User: The target is a ribosomal L7Ae/L30e/S12e/Gadd45 family protein from Bacillota.

Target sequence: MNDSLLPSIGLARKAGKLILGFDAVSTACKNGTAALVLLSEDLSPKSRKEIVRIAQQYEIRWFDAPFQMGDIDRLLHKRAGILAVSDEGFVRMFLKHLPAHEKEDQTI

Starting antibody Fv, numbered sequentially along each chain: VH: QVQLQESGPGLVKPSETLSLTCSISGVSISRLYSSWIRQSPGKGLEWIGYINGEGTTDYNPSLKSRLTISVDTSKNQFSLKITSVTAADTAVYYCASGLRANIDAFAYWGQGTPVTVSS VL: EIVLTQSPATLSVSPGGRASLSCRASQSVNDILSWYQQKPGQAPRLVIYGASSRATDISPRFSGSRSGTDFNLTISRMQSGDFAVYFCQQSLELPLTFGQGTKLEIK

Expert: The structures are computer models, so every effect on binding is a prediction, not a measurement.

User: With H: and L: marking the antibody's heavy and light chains, and target residues unprefixed, what does L:L92V do? L:Leu92 in CDR-L3 rests against Leu95 and Lys96.

Expert: It is predicted to diminish binding, so the starting design remains the running best. Valine keeps Lys96 but loses Leu95, probably because it is too short to reach that hydrophobic side chain.

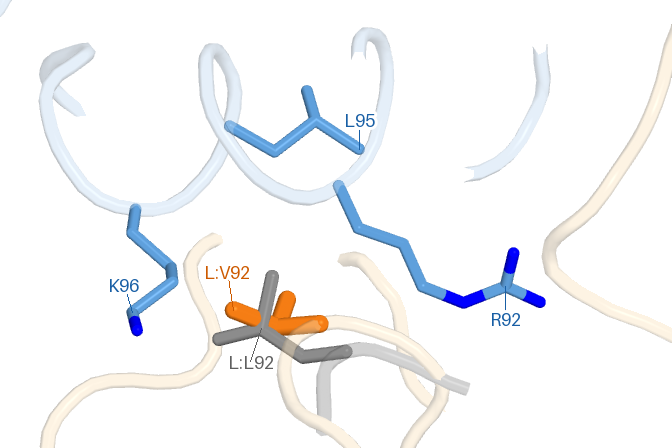
L:L92V beside Arg92, Leu95 and Lys96, with the old side chain gray, the new one orange and target residues blue. These views use one predicted model apiece and draw its polar contacts as dashes; the text goes by what most predictions agree on, which may be fewer bonds.

User: What about H:A101G in CDR-H3, where the alanine touches Ile60?

Expert: This variant is far more likely to bind, by the model, and becomes the running best. Glycine forms a backbone-to-backbone hydrogen bond with Arg61, while H:Arg31 gains contacts with Lys30, Asn31 and Gly32. Removing the methyl group seems to let the loop settle closer to the target.

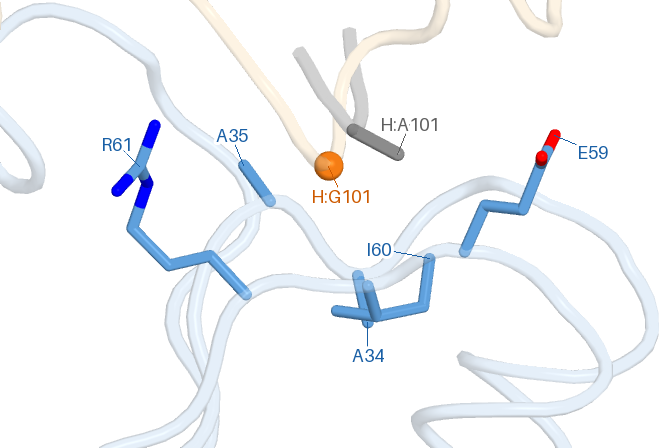
H:A101G near Ala35, Ile60 and Arg61.

User: Its neighbor H:Asn102 hydrogen-bonds to Arg61. How does H:N102W fare?

Expert: The mutation is predicted to boost binding and is carried forward. Tryptophan lies against Glu59, Ile60, Arg61, Gln106 and Ile108, and covering that broad surface likely outweighs the lost bond. The loop also adjusts: H:Arg100 reaches Gly32 and Ala35, and H:Gly101 switches its backbone-to-backbone bond from Arg61 to Ala35.

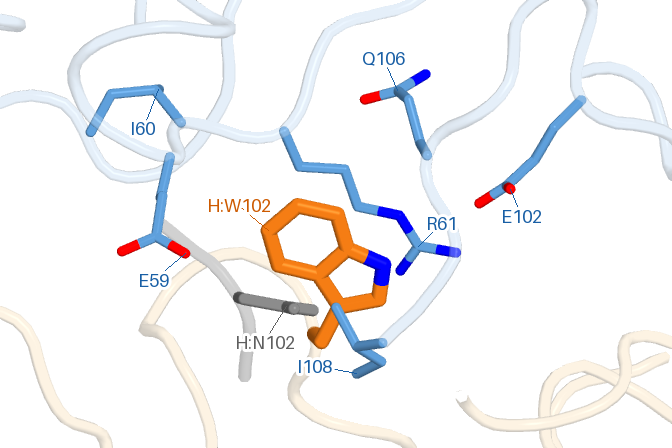
H:N102W among Glu59, Ile60, Arg61, Gln106 and Ile108.

User: H:Ile103 sits against a target helix at Glu88, Val91, Arg92 and Leu95. What happens with H:I103E?

Expert: Predicted binding is greatly diminished, and isoleucine stays. The model cannot place this variant reliably, so no new contacts can be described. A negative charge beside Val91, Leu95 and the acidic Glu88 is a plausible cause.

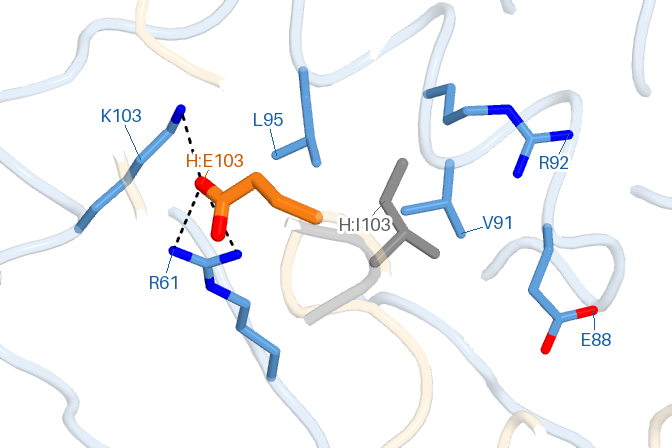
H:I103E with Glu88, Val91, Arg92 and Leu95.

User: L:Glu93 makes a salt bridge with Lys96. And L:E93D?

Expert: Predicted binding is essentially unchanged, so the running best keeps glutamate. Aspartate makes the same salt bridge, perhaps because the flexible lysine can accommodate a shorter partner.

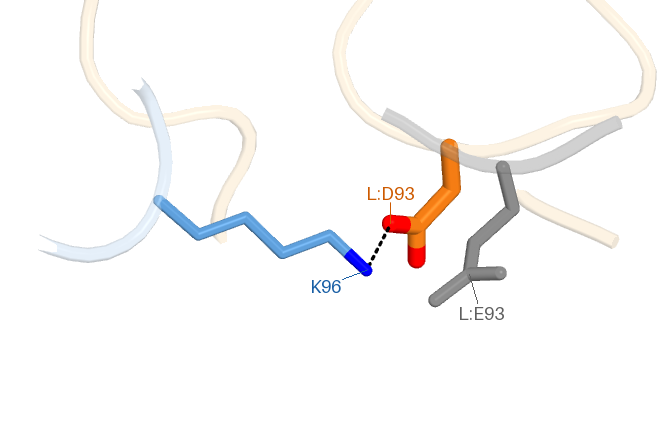
L:E93D beside Lys96.

User: H:Gly101 now hydrogen-bonds through its backbone to Ala35 and Arg61. What does H:G101N do?

Expert: By the model, the variant is much less likely to bind, and glycine is retained. Asparagine touches Ala35 and Ile60, but the backbone bonds disappear, as does the bond from H:Arg100 to Gly32. The side chain probably holds the loop away from the target.

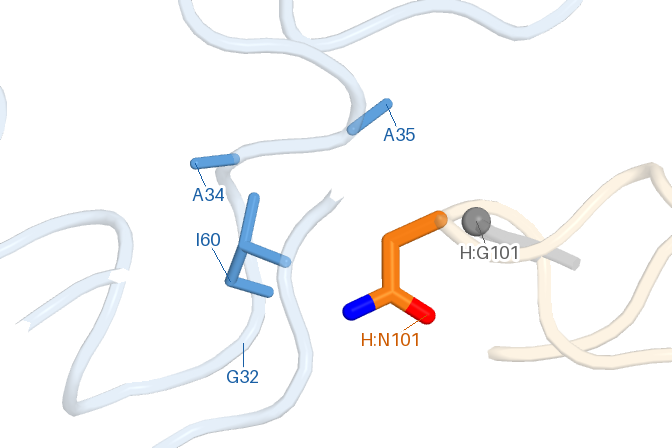
H:G101N near Gly32, Ala35 and Ile60, with the old binder laid onto the new pose.

User: In CDR-H1, H:Arg31 hydrogen-bonds to the backbones of Lys30 and Tyr58. What comes of H:R31F?

Expert: It is predicted to boost binding, making this variant the running best. Phenylalanine nestles against Asn31, Gly32, Tyr58 and Ile60. A rigid ring appears to suit this partly hydrophobic patch better than a flexible, charged chain, even though H:Asp104 loses its salt bridge with Arg61.

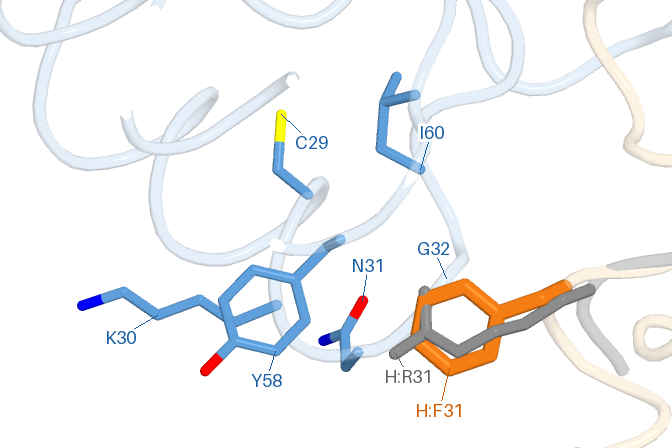
H:R31F among Asn31, Gly32, Tyr58 and Ile60.

User: How about H:G101Y, at the glycine whose backbone bonds to Ala35 and Arg61?

Expert: The mutation is predicted to diminish binding sharply and is dropped. Tyrosine contacts Thr33, Ala35, Ser86 and Asp87 and bonds to the Ser86 backbone. However, the binder shifts, and H:Phe31 leaves Asn31, Gly32 and Tyr58. The ring apparently fits only by displacing the rest of the interface.

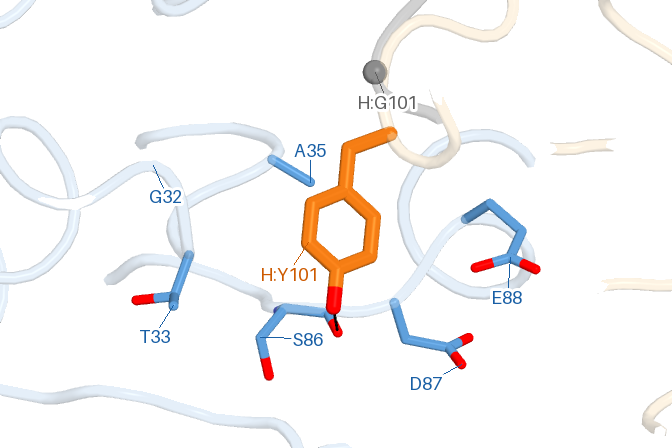
H:G101Y near Thr33, Ala35, Ser86 and Asp87, with the old binder laid onto the new pose.

User: What does H:I103N do where isoleucine meets Glu88, Val91, Arg92 and Leu95?

Expert: This variant is far less likely to bind, by the model, so the running best stands. Asparagine only grazes Leu95, and H:Tyr33 loses its hydrogen bond to Arg92. Although close to isoleucine in size, the polar amide seems a poor match for this helix face.

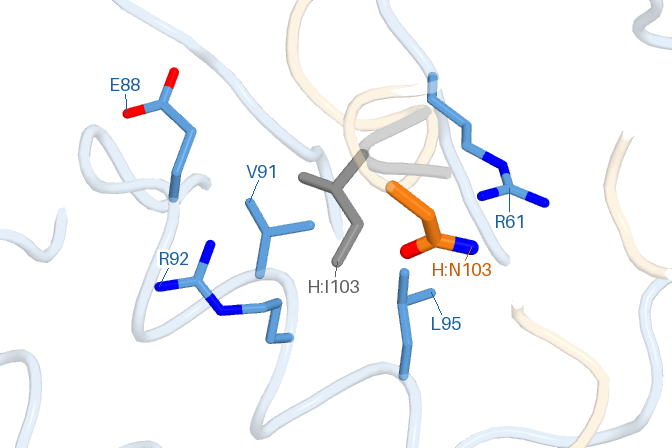
H:I103N with Glu88, Val91, Arg92 and Leu95.

User: And H:G101S, replacing the glycine that bonds to Ala35 and Arg61?

Expert: Binding is predicted to diminish, though less severely than with asparagine or tyrosine, and glycine stays. Serine hydrogen-bonds to the backbones of Ala35 and Arg61, but H:Phe31 and H:Trp102 lose touch with Ile60. Even a small side chain may disturb the packing nearby.

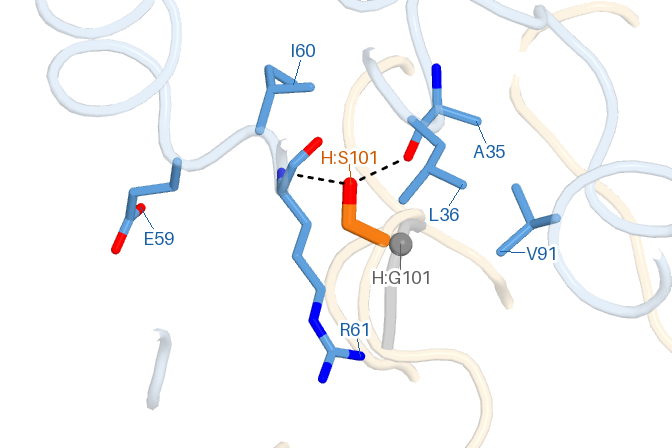
H:G101S near Ala35, Ile60 and Arg61.

User: What about H:I103T, again at the isoleucine facing Glu88, Val91, Arg92 and Leu95?

Expert: The variant is about as likely to bind, by the model, and the running best keeps isoleucine. Threonine holds on to Glu88 and Val91 only. Its branched shape and methyl group may preserve the packing that matters most. The bond from H:Tyr33 to Arg92 goes here too, so that loss alone is unlikely to explain the asparagine result.

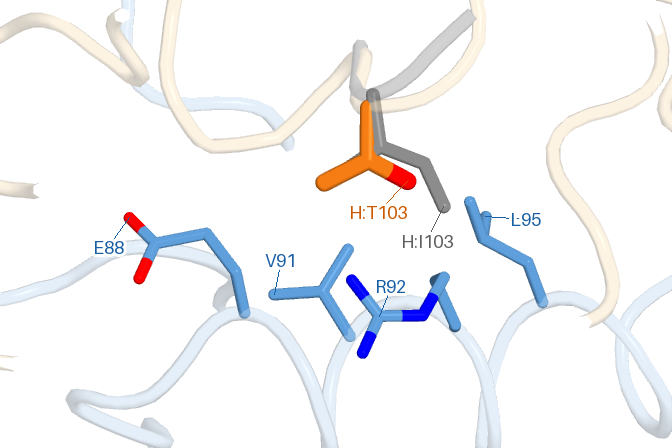
H:I103T with Glu88, Val91, Arg92 and Leu95.

User: H:G101P puts proline where the backbone meets Ala35 and Arg61. What is the outcome?

Expert: It is predicted to diminish binding greatly and is set aside. No trustworthy placement emerges, so contacts offer no explanation. Proline lacks a backbone NH and restricts the loop's shape, either of which could prevent the close approach glycine allows.

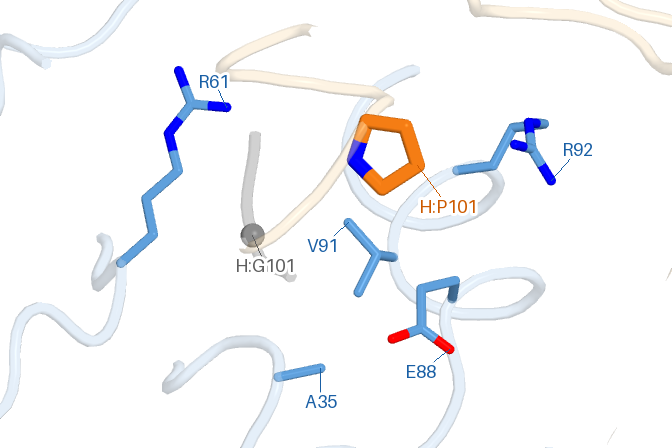
H:G101P near Ala35, Arg61 and Glu88, with the variant laid onto the earlier design's pose.

User: H:Trp102 covers Ile60, Arg61, Gln106 and Ile108 and bonds to the Gln106 backbone. How does H:W102Q compare?

Expert: By the model, binding becomes much less likely, so tryptophan remains. Glutamine touches just Arg61 and Ile108, H:Phe31 loses Tyr58 and Ile60, and L:Thr56 loses its backbone-to-backbone bond with Ile108. The large ring probably supports these surrounding contacts as well as making its own.

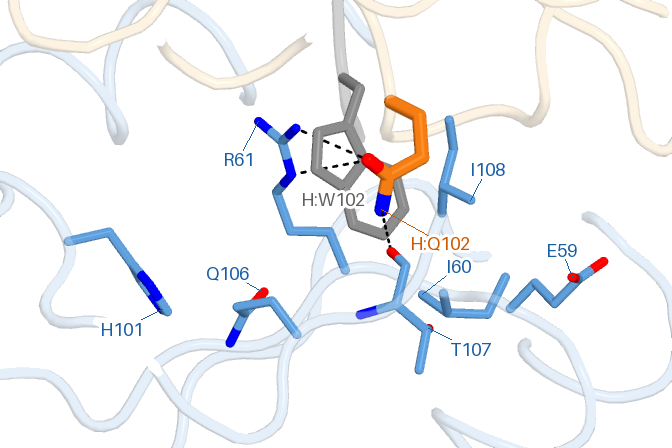
H:W102Q among Ile60, Arg61, Gln106 and Ile108.

User: What does H:G101I do to the glycine site beside Ala35 and Arg61?

Expert: The mutation is predicted to diminish binding steeply and is not kept. Isoleucine meets Ala35 and Ile60, but the backbone bonds vanish and the binder moves, taking H:Phe31 off Asn31, Gly32 and Tyr58. Hydrophobic contact seems unable to repay the cost of crowding.

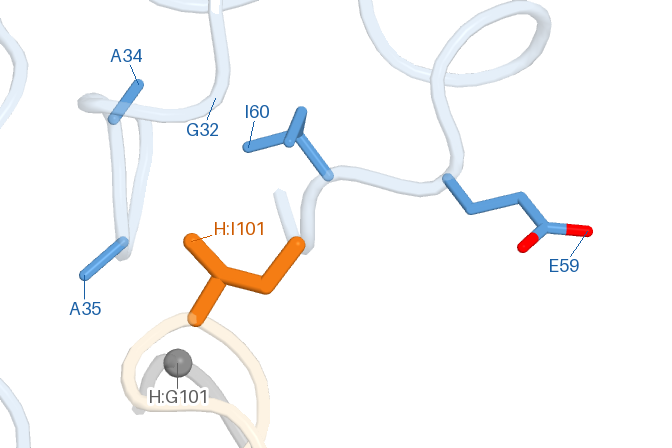
H:G101I near Gly32, Ala35 and Ile60, with the old binder laid onto the new pose.

User: H:Arg100 bonds to the backbones of Gly32, Thr33 and Ser86, rests on Ala35 and Glu88, and forms a salt bridge with Glu88. What about H:R100S?

Expert: This variant is far less likely to bind, by the model, and arginine stays. Serine manages only a hydrogen bond to Glu88, while H:Phe31 loses much of its packing. Arginine's reach, charge and hydrogen-bond donors likely anchor the loop in a way serine cannot.

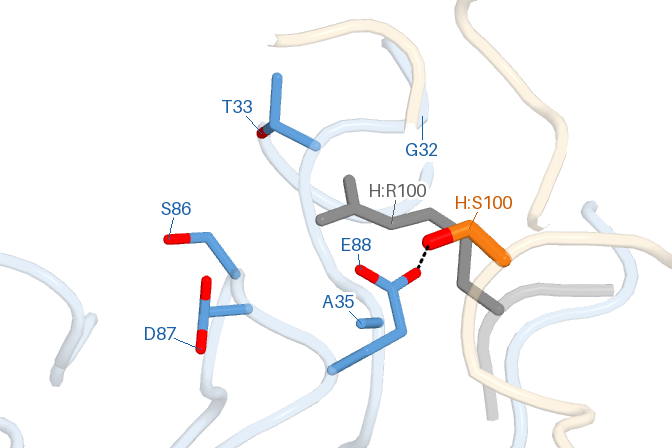
H:R100S with Gly32, Thr33, Ala35, Ser86 and Glu88.

User: In CDR-H2, H:Asn52 touches Glu88 and hydrogen-bonds to it. What follows from H:N52I?

Expert: It is predicted to diminish binding, leaving the running best in place. Isoleucine merely brushes Ser86 and Glu88, and H:Tyr33 loses its bond to Arg92. The target's carboxylate presumably prefers a hydrogen-bond donor to a hydrocarbon.

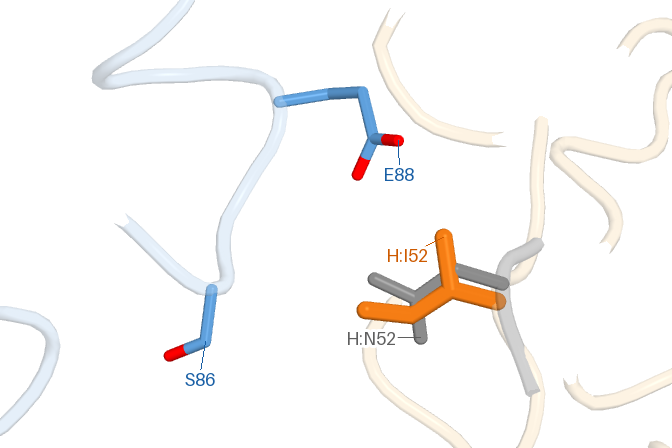
H:N52I beside Ser86 and Glu88.

User: And H:G101L, where glycine's backbone bonds to Ala35 and Arg61?

Expert: Predicted binding is strongly diminished, so glycine is kept. Leucine lies against Thr33, Ala35, Ser86 and Asp87, but the binder is displaced. H:Phe31 loses contacts, and H:Arg100 ends up near the like-charged Lys17. As with tyrosine and isoleucine, lack of room is the likely cause.

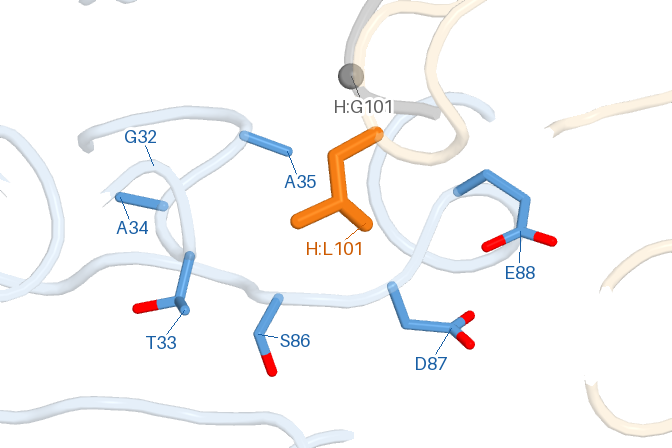
H:G101L near Thr33, Ala35, Ser86 and Asp87, with the old binder laid onto the new pose.

User: H:Leu99 in CDR-H3 touches Glu59. What does H:L99H do?

Expert: It leaves predicted binding about the same, and leucine stays. Histidine also rests against Glu59, suggesting that this contact is not very selective.

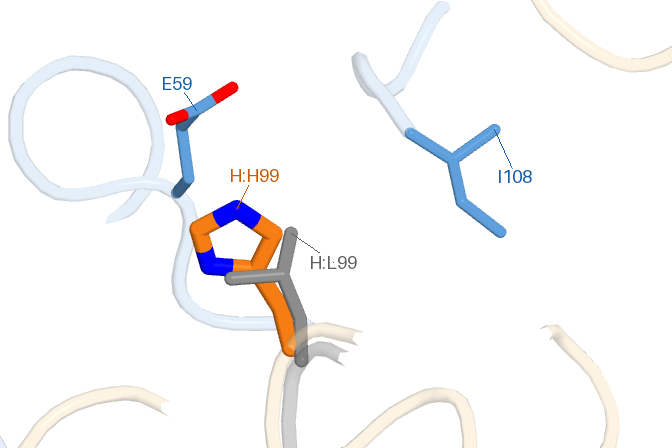
H:L99H with Glu59 and Ile108.

User: Which design is best overall?

Expert: The one carrying H:R31F, H:A101G and H:N102W. By the model, it is far more likely to bind than the starting design, and its interface is predicted with confidence.

Its sequence is: VH: QVQLQESGPGLVKPSETLSLTCSISGVSISFLYSSWIRQSPGKGLEWIGYINGEGTTDYNPSLKSRLTISVDTSKNQFSLKITSVTAADTAVYYCASGLRGWIDAFAYWGQGTPVTVSS VL: EIVLTQSPATLSVSPGGRASLSCRASQSVNDILSWYQQKPGQAPRLVIYGASSRATDISPRFSGSRSGTDFNLTISRMQSGDFAVYFCQQSLELPLTFGQGTKLEIK

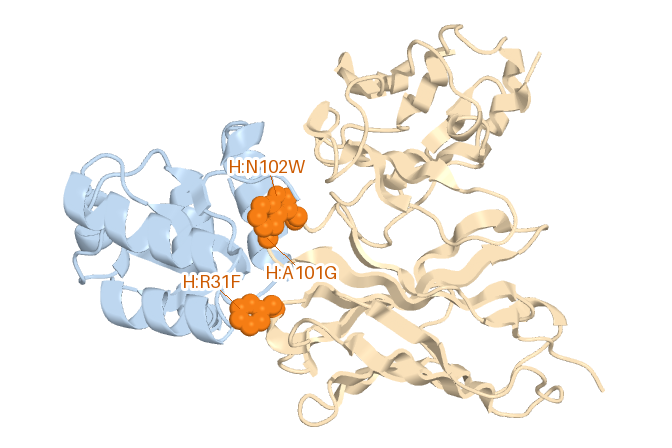
The whole final complex, with the target pale blue, the binder pale orange and side chains that differ from the start as orange spheres.

User: What does this target want from a binder?

Expert: The predictions favor a close-fitting CDR-H3. H:Arg100 supplies a long, positive side chain for Glu88 and nearby backbone groups, and H:Gly101 lets the loop bond to Ala35 and Arg61. H:Trp102 spreads a large ring over Ile60, Arg61 and the target's tail. Position H:103 needs a side chain that packs against Glu88 and Val91, with isoleucine and threonine both serving.

Around that loop, the model favors an aromatic ring at H:31 against Tyr58 and Ile60, and a hydrogen-bond donor at H:52 for Glu88. Leucine is preferred to valine at L:92, though that was tested only in the starting design. L:93 accepts either acidic residue, and H:99 takes leucine or histidine.

The predictions argue against any side chain at H:101, especially a bulky one or proline. They also disfavor glutamate or asparagine at H:103, smaller polar replacements at H:100 or H:102, and a hydrophobic residue at H:52.